# Reading a Helical Minibinder's Interface, Mutation by Mutation

The target is a nucleotidyltransferase domain-containing protein from bacteria.

Target sequence: MTQKLQLEKVNTIIAEVIRWASYCNNISAIALVGSWARGTARTDSDIDLMFLTPDPSYFKSDRAWIDEIDWKSFGCDVVAWEDKDYGLVWSCHIYLTDETEIEFSFGHFSWASVNPIDAGTLSVVSNGCRILYDPEGLLSQLLKYI

Starting binder sequence: QQLSKEERKEELISELLSLFLTLYSLYQEEVSKMSDDEKKKFLKLIKSVVENNLEYYGISREEIKEYAKSIGDNEAYDDFSEFFEIIEELENQ

Backbone model:
């Protein structure tokens, strides 16, 4: 299977995530991070999405948003999910029927603070960060320090 | 494998074109189901995705169109041109 066909699938997933996000009033920025952002992804690499929000607990406390994403639009369903709270970031790792794995990470604006820059944040963005949506410049401001 | 500067830029343009057309295709599928307000919100987010990527990477709208032309993909050229006209209309409101 060629890398081009896998990229088309990743773009379809990103497009659906963007569609879903358009119905959310509490998402302030979106970035692709990790190996897909830095161009080193393998065909089985996780898709890592970073969201900035004024209220990460909205997504953590009620998982209804997982069902709002139209997984079937790209031929998948959710098998399972698991989450981890890293303090500044809450992450939800979603496992799909075709073995695709997508990590949704939600952080408050302070995750992207530049005074001071959080060490964990710096590690993530230094390893690849492709801004998808950033109308307030929160992510672009951060990326200037790299 | 090491790519030249022009080859790396061309790969990026190709990836951006693919993403933008995927977004446009999804918009076209959804537009009849959306209220005017929902359509505006979706277009605003799509516009931000397009503009943030073009600005961050220093790629112009014209470079995307010229790439589609260079590979002989008339449908991609027409779709992207149409997509960008829709985005421009939103800018002027």
């Amino acid at each position: 299977m060629t890398q081009k066909l896998q990229l088309e699938k990743v773009n379809t997933i990103i497009a659906e995530v963007i569609r879903w996000a358009s119905y959310c009033n509490n998402i302030s920025a979106i970035a692709l991070v990790g190996s897909w952002a830095r161009g080193t992804a393998r065909t089985d690499s996780d898709i890592d999405l970073m969201f900035l929000t004024p209220d990460p607990s909205y997504f953590k406390s009620d998982r209804a948003w997982i069902d709002e994403i139209d997984w079937k639009s790209f031929g998948c369903d959710v098998v399972a999910w698991e989450d981890k709270d890293y303090g500044l970031v809450w992450s939800c790792h979603i496992y799909l029927t075709d073995e695709t794995e997508i990590e949704f990470s939600f952080g408050h604006f302070s995750w992207a603070s530049v005074n001071p820059i959080d060490a964990g944040t710096l590690s993530v963005v230094s390893n690849g960060c492709r801004i998808l949506y950033d109308p307030e410049g929160l992510l672009s401001q951060l990326l200037k320090y790299i | 494998q090491q790519l030249s500067k022009e080859e790396r830029k061309e790969e990026l343009i190709s990836e951006l074109l693919s993403l933008f057309l995927t977004l446009y295709s999804l918009y076209q599928e959804e537009v009849s189901k959306m209220s005017d307000d929902e359509k505006k919100k979706f277009l605003k987010l799509i516009k931000s995705v397009v503009e943030n990527n073009l600005e961050y990477y220093g790629i112009s709208r014209e470079e995307i169109k010229e790439y589609a032309k260079s590979i002989g993909d008339n449908e991609a050229y027409d779709d992207f041109s149409e997509f960008f006209e829709i985005i421009e209309e939103l800018e002027n409101q």

Nobody has measured binding here: the structures and the effects of every mutation alike are computed by a structure prediction model.

## Leu45Met

Leu45 sits in the binder's second helix, where it packs against the target's Ile18, Ala21, Ser22 and Tyr133. Methionine is also hydrophobic, but longer and unbranched. Does Leu45Met reduce how well the binder holds onto the target?

No, the predicted hold becomes firmer, and this mutant becomes the parent. Met45 still packs on the target's Ala21, Ser22 and Tyr133, though its contact with Ile18 is gone. Nearby, the binder's Lys41 now packs on the target's Ser22. A plausible reason is that the more flexible side chain settles more easily into this mostly nonpolar patch.

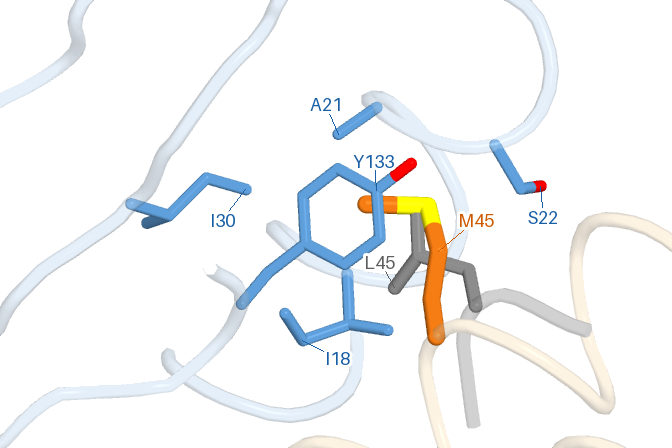
Close-up of Leu45Met, with the old side chain gray, the new one orange, and the target's Ile18, Ala21, Ser22, Ile30 and Tyr133 blue. Here and below, any dashes link polar atoms that lie close in one sampled model; the description keeps to bonds found in a majority of the models.

## Phe42Gln/Met45Trp

Phe42 lies one helical turn before Met45 and packs on the target's Ile18, Arg19 and Ser22. Met45 covers Ala21, Ser22 and Tyr133. One mutation swaps an aromatic ring for a polar amide; the other puts a bulky ring in place of a slim chain. Would Phe42Gln/Met45Trp strengthen how the binder grips the target?

No, it is predicted to weaken the grip severely, so the parent stays. Gln42 has only a slight contact with the target's Ser22, while Trp45 packs on Ile18 and Tyr133. The binder's Glu30 and Met34 also lose their contacts with the target. Lost hydrophobic contact at 42 probably contributes, but the pair cannot show how much each mutation costs.

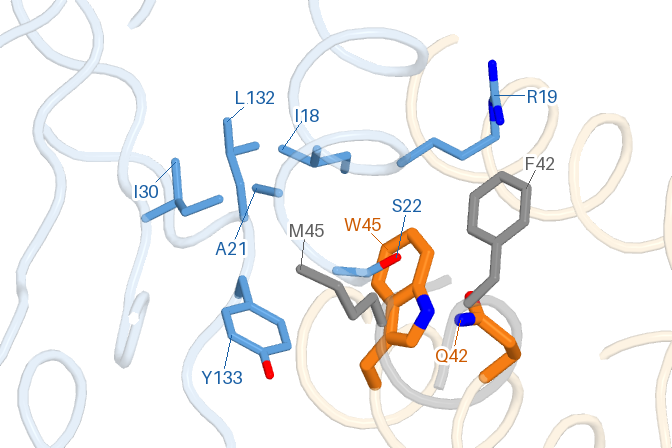
Close-up of Phe42Gln/Met45Trp, with the target's Ile18, Arg19, Ala21, Ser22, Ile30, Leu132 and Tyr133.

## Tyr56Gln

Tyr56 is near the end of the binder's second helix. In the parent it makes only a slight contact with the target's Cys129, beside a strand whose backbone is within reach. If Tyr56Gln were adopted, would it be worth keeping for binding purposes?

Yes, predicted binding improves with it, and the mutant becomes the new parent. Gln56 hydrogen-bonds to the backbone of the target's Cys129 and Ile131. The likely reason is that an amide can satisfy polar backbone groups that the tyrosine was leaving alone. Other contacts shift too: the binder's Lys41 gains a hydrogen bond to Asn25, while its Ser48 loses one to the backbone of Leu132.

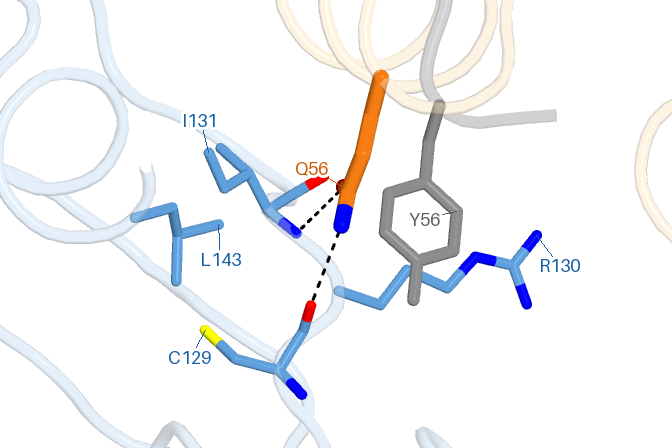
Close-up of Tyr56Gln, with the target's Cys129, Arg130, Ile131 and Leu143.

## Thr22Met/Met45Ser

Thr22, in the binder's first helix, packs on the target's Asn11 and Thr12. Met45 now packs on Ile18, Ala21, Ser22 and Tyr133. This mutant makes position 22 larger and greasier, and position 45 smaller and polar. Does Thr22Met/Met45Ser reduce how well the binder holds onto the target?

Yes, the hold is predicted to be greatly reduced, and the parent is unchanged. Met22 keeps only Asn11, and Ser45 keeps only Tyr133. Serine is probably too short and too polar to replace the methionine's hydrophobic cover, although the share owed to Thr22Met remains unknown.

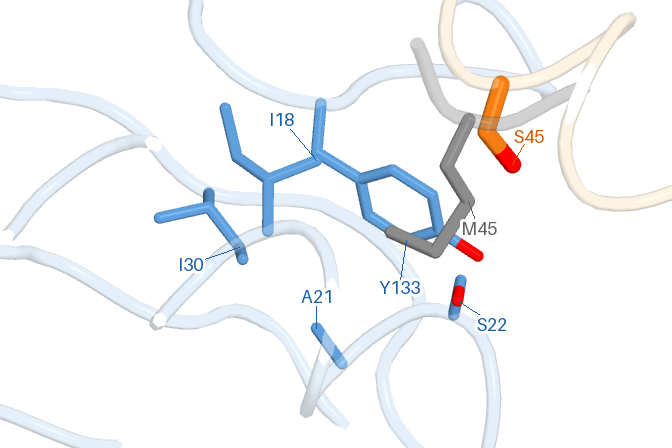
Close-up of Met45Ser, with the target's Ile18, Ala21, Ser22, Ile30 and Tyr133.

## Leu26Asp/Phe42Thr

Leu26, in the binder's first helix, packs on the target's Ala15 and Arg19. Across the interface, the binder's Phe42 packs on Ile18, Arg19 and Ser22. Both hydrophobic side chains give way to smaller polar ones, one of them charged. Would Leu26Asp/Phe42Thr strengthen how the binder grips the target?

No, the predicted grip is far weaker, and the parent remains. Asp26 has no lasting contact with the target, even though Arg19 carries the opposite charge. Thr42 gains a hydrogen bond to the target's Tyr23 but loses the phenylalanine's packing. Two hydrophobic contacts vanish together, which probably explains the loss, without dividing the blame.

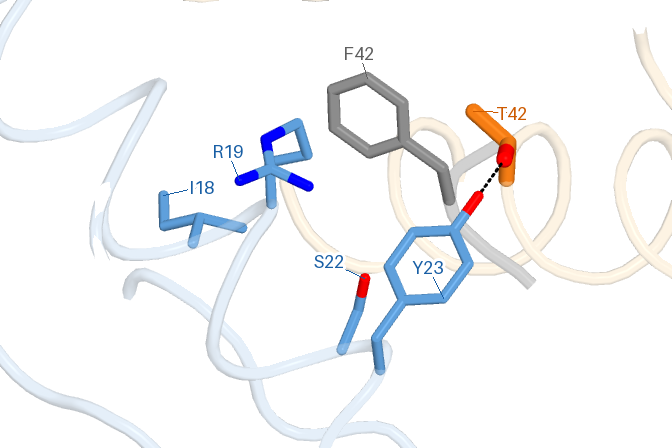
Close-up of Phe42Thr, with the target's Ile18, Arg19, Ser22 and Tyr23.

## Phe42Gln

Here glutamine replaces Phe42 by itself, with Met45 left in place. The ring being removed packs on the target's Ile18, Arg19 and Ser22. If Phe42Gln were adopted, would it be worth keeping for binding purposes?

No, predicted binding declines with it, and the parent stays. Gln42 hydrogen-bonds to the target's Ser22 and packs on Tyr23, but no longer covers Ile18 or Arg19. The binder's Leu19 and Thr22 shift toward Ala15 and away from Asn11. The new hydrogen bond apparently does not repay the lost hydrophobic packing.

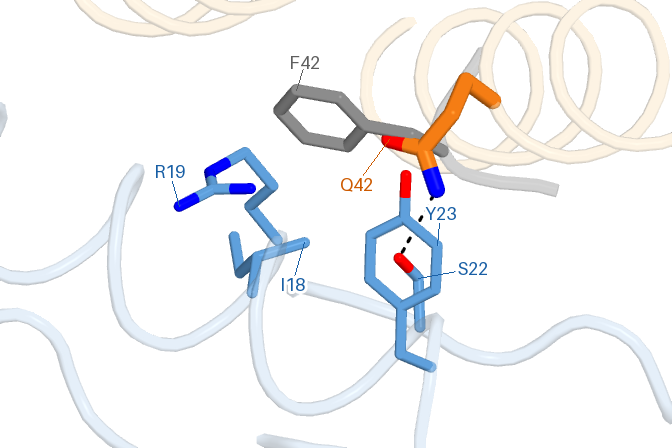
Close-up of Phe42Gln, with the target's Ile18, Arg19, Ser22 and Tyr23.

## Glu30Gln

Glu30, toward the end of the binder's first helix, packs on the target's Arg19. Glutamine has nearly the same size and shape but no negative charge. Does Glu30Gln reduce how well the binder holds onto the target?

No, the hold is predicted to be essentially unaffected, and the parent is kept. Gln30 packs on the same Arg19. This suggests that the contact depends little on the glutamate's charge.

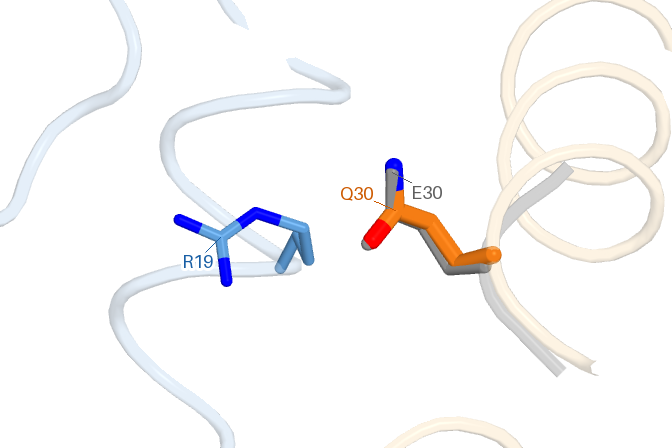
Close-up of Glu30Gln, with the target's Arg19.

## Leu26Tyr

Leu26 packs on the target's Ala15 and Arg19. Tyrosine brings a large ring and a hydroxyl group to the same place. Would Leu26Tyr strengthen how the binder grips the target?

No, predicted binding stays roughly where it was, so the parent stands. Tyr26 reaches much further, packing on the target's Thr12, Ala15, Glu16, Arg19 and Ser73 and hydrogen-bonding to Glu16 and Ser73. Elsewhere, however, the binder loses Glu15's contact with Leu7, Leu23's with Ile18 and Lys41's hydrogen bond to Asn25. These losses may offset the gains.

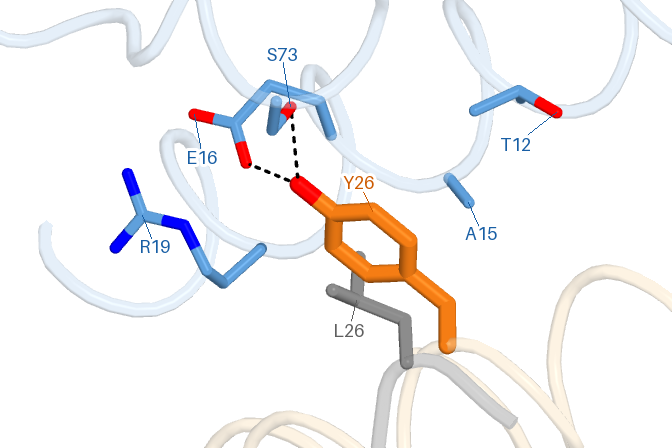
Close-up of Leu26Tyr, with the target's Thr12, Ala15, Glu16, Arg19 and Ser73.

## Ser18Ala/Val49Ala

Ser18, in the binder's first helix, hydrogen-bonds to the target's Asn11. Val49, in the second, packs on Ile18 and Leu132, and its backbone hydrogen-bonds to the backbone of Leu132. Both side chains are trimmed to alanine. If Ser18Ala/Val49Ala were adopted, would it be worth keeping for binding purposes?

Not especially; predicted binding barely changes, and the parent is retained. Ala18 has only a faint contact with Asn11. Ala49 keeps its backbone hydrogen bond and its packing on Leu132, but loses Ile18. The contacts do not explain why these losses cost so little, and a pair cannot rule out opposing effects.

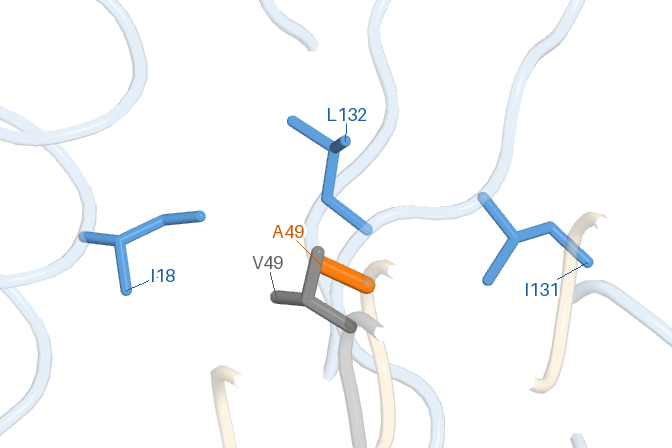
Close-up of Val49Ala, with the target's Ile18, Ile131 and Leu132.

## Asn52Asp

Asn52, in the binder's second helix, packs on the target's Ile131 and Asp134 and hydrogen-bonds to the backbone of Asp134. Aspartate is similar in size but negatively charged. Does Asn52Asp reduce how well the binder holds onto the target?

No, the hold is predicted to be about the same, and the parent does not change. Asp52 retains the hydrogen bond and the packing on Asp134, but not the contact with Ile131. Keeping the polar contact may be enough to preserve binding here, despite the acidic neighbor.

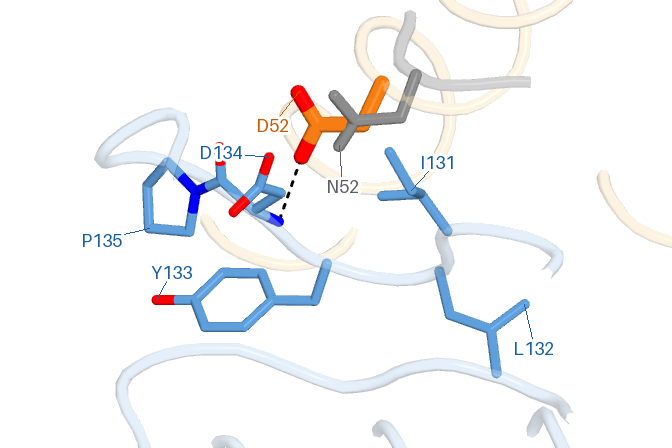
Close-up of Asn52Asp, with the target's Ile131, Leu132, Tyr133, Asp134 and Pro135.

## Leu19Phe/Leu26Val

Leu19, in the binder's first helix, packs on the target's Asn11 and Ile14; Leu26, two turns later, packs on Ala15 and Arg19. One side chain becomes a larger ring, the other a shorter hydrophobe. Would Leu19Phe/Leu26Val strengthen how the binder grips the target?

No, predicted binding stays roughly level, and the parent is kept. Phe19 and Val26 touch the same target residues as the leucines did. The binder's Glu30 gains a salt bridge with Arg19 and a hydrogen bond to Tyr23, while Ser18 loses its hydrogen bond to Asn11. Preserved hydrophobic contact probably accounts for the small net change.

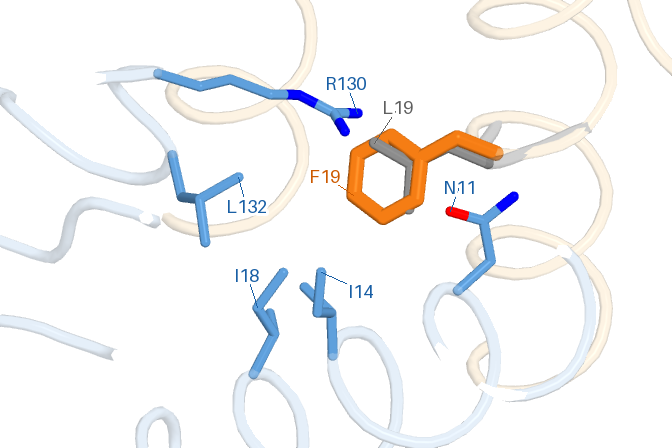
Close-up of Leu19Phe, with the target's Asn11, Ile14, Ile18, Arg130 and Leu132.

## Met45Ile

Met45 packs on the target's Ile18, Ala21, Ser22 and Tyr133. Isoleucine is equally nonpolar, but shorter and branched close to the backbone. If Met45Ile were adopted, would it be worth keeping for binding purposes?

No, predicted binding declines with it, and the parent stays. Ile45 still packs on Ile18, Ser22 and Tyr133 but loses Ala21. The binder's Tyr57 also gives up its contact with Arg130. Hydrophobicity alone seems insufficient at this position; the shorter, stiffer side chain probably fills the site less well.

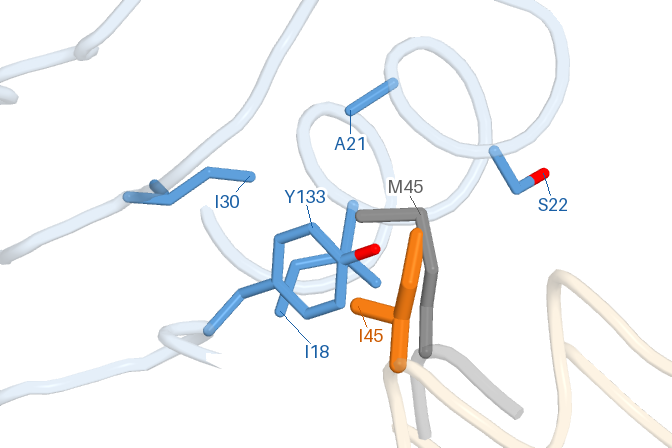
Close-up of Met45Ile, with the target's Ile18, Ala21, Ser22, Ile30 and Tyr133.

## Lys41Phe/Val49Lys

Lys41 hydrogen-bonds to the target's Asn25 and to the backbone of Ser22. Val49 packs on Ile18 and Leu132 and makes its backbone hydrogen bond to Leu132. The mutant puts a ring where the charge was and a charge where the hydrophobe was. Does Lys41Phe/Val49Lys reduce how well the binder holds onto the target?

Yes, the hold is predicted to be drastically reduced, and the parent remains. The model does not settle on a reliable placement for this mutant, so its new contacts cannot be read. A charged lysine facing Ile18 and Leu132 is a likely problem, but the two mutations cannot be separated.

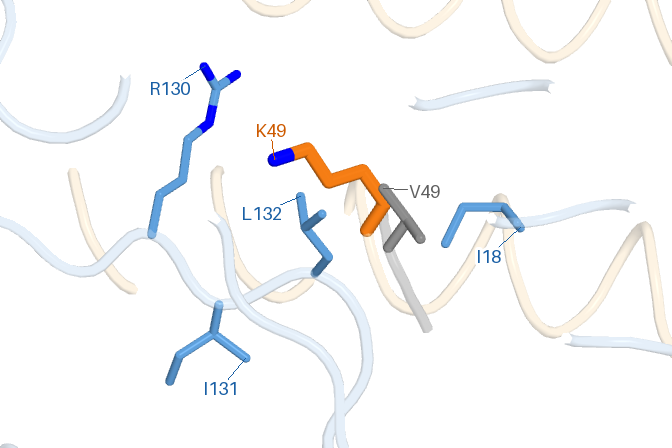
Close-up of Val49Lys, laid onto the earlier design's pose, with the target's Ile18, Arg130, Ile131 and Leu132.

## Leu16Phe

Leu16, in the binder's first helix, has only a marginal contact with the target's Arg130. Phenylalanine offers a larger, flat surface. Would Leu16Phe strengthen how the binder grips the target?

No, predicted binding is about the same, and the parent is unchanged. Phe16 does pack on Arg130, but the binder's Glu30 loses its contact with Arg19. A hydrogen bond to the backbone of Asp134 passes from the binder's Asn52 to its Ser48. The gain at one edge may simply be balanced by the loss elsewhere.

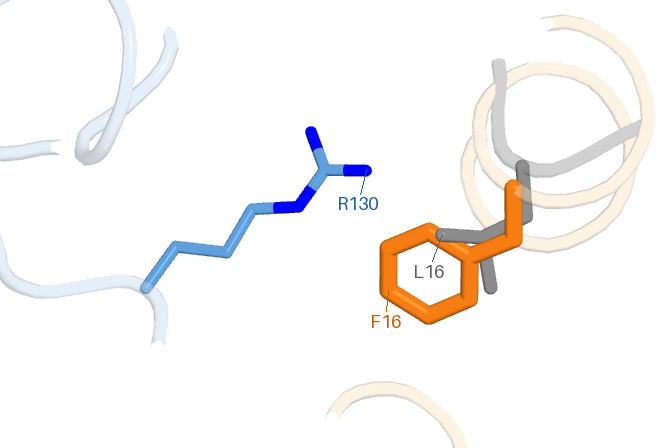
Close-up of Leu16Phe, with the target's Arg130.

## Ser48Asn/Asn53Gln

Ser48, in the binder's second helix, packs on the target's Tyr133. Asn53, further along, hydrogen-bonds to Arg130 and to the backbone of Ile131. Both mutations lengthen the side chain and leave an amide at its tip. If Ser48Asn/Asn53Gln were adopted, would it be worth keeping for binding purposes?

Yes, predicted binding improves with it, and this mutant becomes the parent. Asn48 packs on Tyr133 and Pro135 and hydrogen-bonds to the backbone of Asp134. Gln53 keeps both earlier hydrogen bonds and adds packing on Arg130. Longer amides probably reach more of this polar edge, though the benefit belongs to the pair as tested.

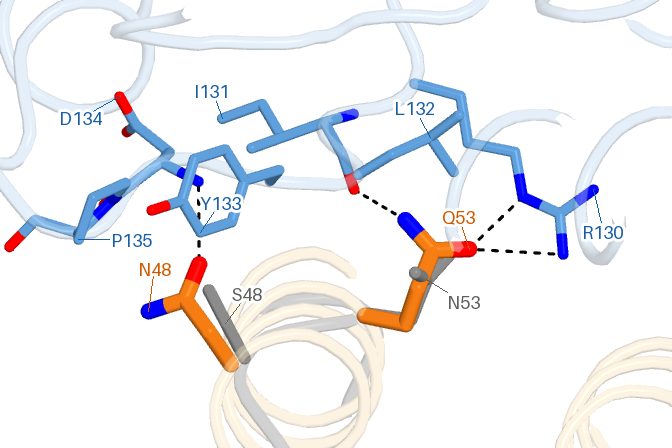
Close-up of Ser48Asn/Asn53Gln, with the target's Arg130, Ile131, Leu132, Tyr133, Asp134 and Pro135.

## Leu19Phe

Now Leu19Phe is made alone, in the new parent. Leu19 packs on the target's Asn11 and Ile14. Does Leu19Phe reduce how well the binder holds onto the target?

No, the hold is predicted to be much the same, and the parent stays. Phe19 keeps both contacts and adds Leu132. Meanwhile, the binder's Ser18 loses its hydrogen bond to Asn11, and Leu23 loses Ile18. The larger ring's extra reach may be offset by these changes.

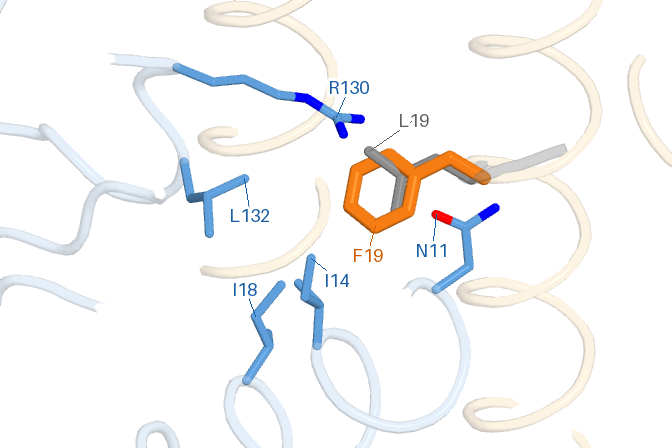
Close-up of Leu19Phe, with the target's Asn11, Ile14, Ile18, Arg130 and Leu132.

## Leu19Phe/Val49Thr

The same change at 19 is joined by one at Val49, which packs on the target's Ile18, Leu132 and Tyr133. Threonine is close to valine in size but carries a hydroxyl group. Leu19 again starts from contacts with Asn11 and Ile14. Would Leu19Phe/Val49Thr strengthen how the binder grips the target?

No, predicted binding hardly moves, and the parent is kept. Phe19 packs on Asn11, Ile14 and Leu132. Thr49 keeps Ile18 and Leu132, loses Tyr133, and hydrogen-bonds to the backbone of Leu132. That polar contact may compensate for the lost packing.

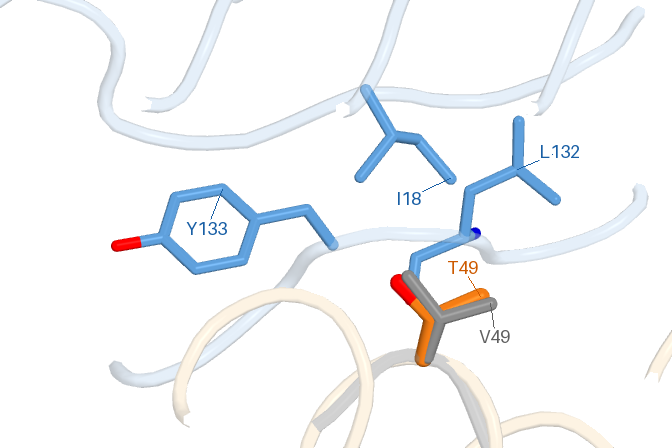
Close-up of Val49Thr, with the target's Ile18, Leu132 and Tyr133.

## The Resulting Design

The overall best is the parent carrying Leu45Met, Tyr56Gln, Ser48Asn and Asn53Gln. It is predicted to bind far better than the starting design.

Final binder sequence: QQLSKEERKEELISELLSLFLTLYSLYQEEVSKMSDDEKKKFLKMIKNVVENQLEQYGISREEIKEYAKSIGDNEAYDDFSEFFEIIEELENQ

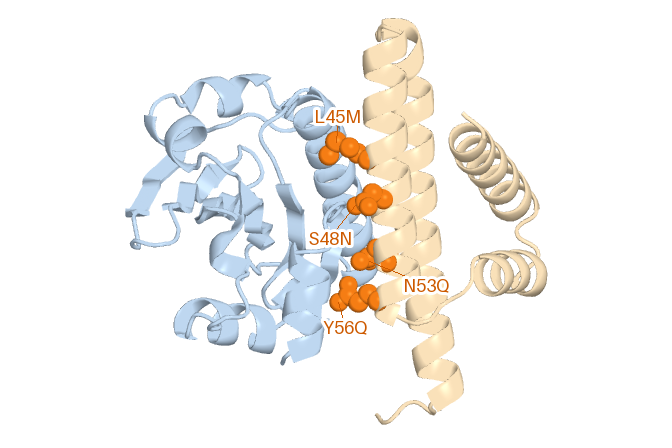
The whole final complex, with the target pale blue, the binder pale orange, and the side chains that differ from the start as orange spheres.

## What This Target Wants from a Binder

The predictions favor a hydrophobic center with amides along one edge. In the binder's second helix, position 42 wants phenylalanine against the target's Ile18, Arg19 and Ser22; glutamine alone is costly there. Position 45 favors methionine over leucine or isoleucine. Serine and tryptophan also appear in poor mutants at 45, but only alongside other mutations.

Further along that helix, the target's exposed backbone favors side chains that can hydrogen-bond. Glutamine at 56 helps by itself, while asparagine at 48 and glutamine at 53 help as a pair. Position 52 accepts asparagine or aspartate.

The first helix offers more freedom. Position 19 accepts leucine or phenylalanine, and position 26 accepts leucine or tyrosine, with valine tolerated in a pair. Aspartate at 26 is best avoided, though it was tested only with a harmful change at 42. Position 30 can be glutamate or glutamine.

Position 49 tolerates alanine or threonine in pairs, whereas lysine there is suspect, since it appeared only with Lys41Phe. The broader lesson is to protect the hydrophobic center first, then reach for the strand backbone with amides, and not to assume that a larger side chain or an extra contact will improve predicted binding.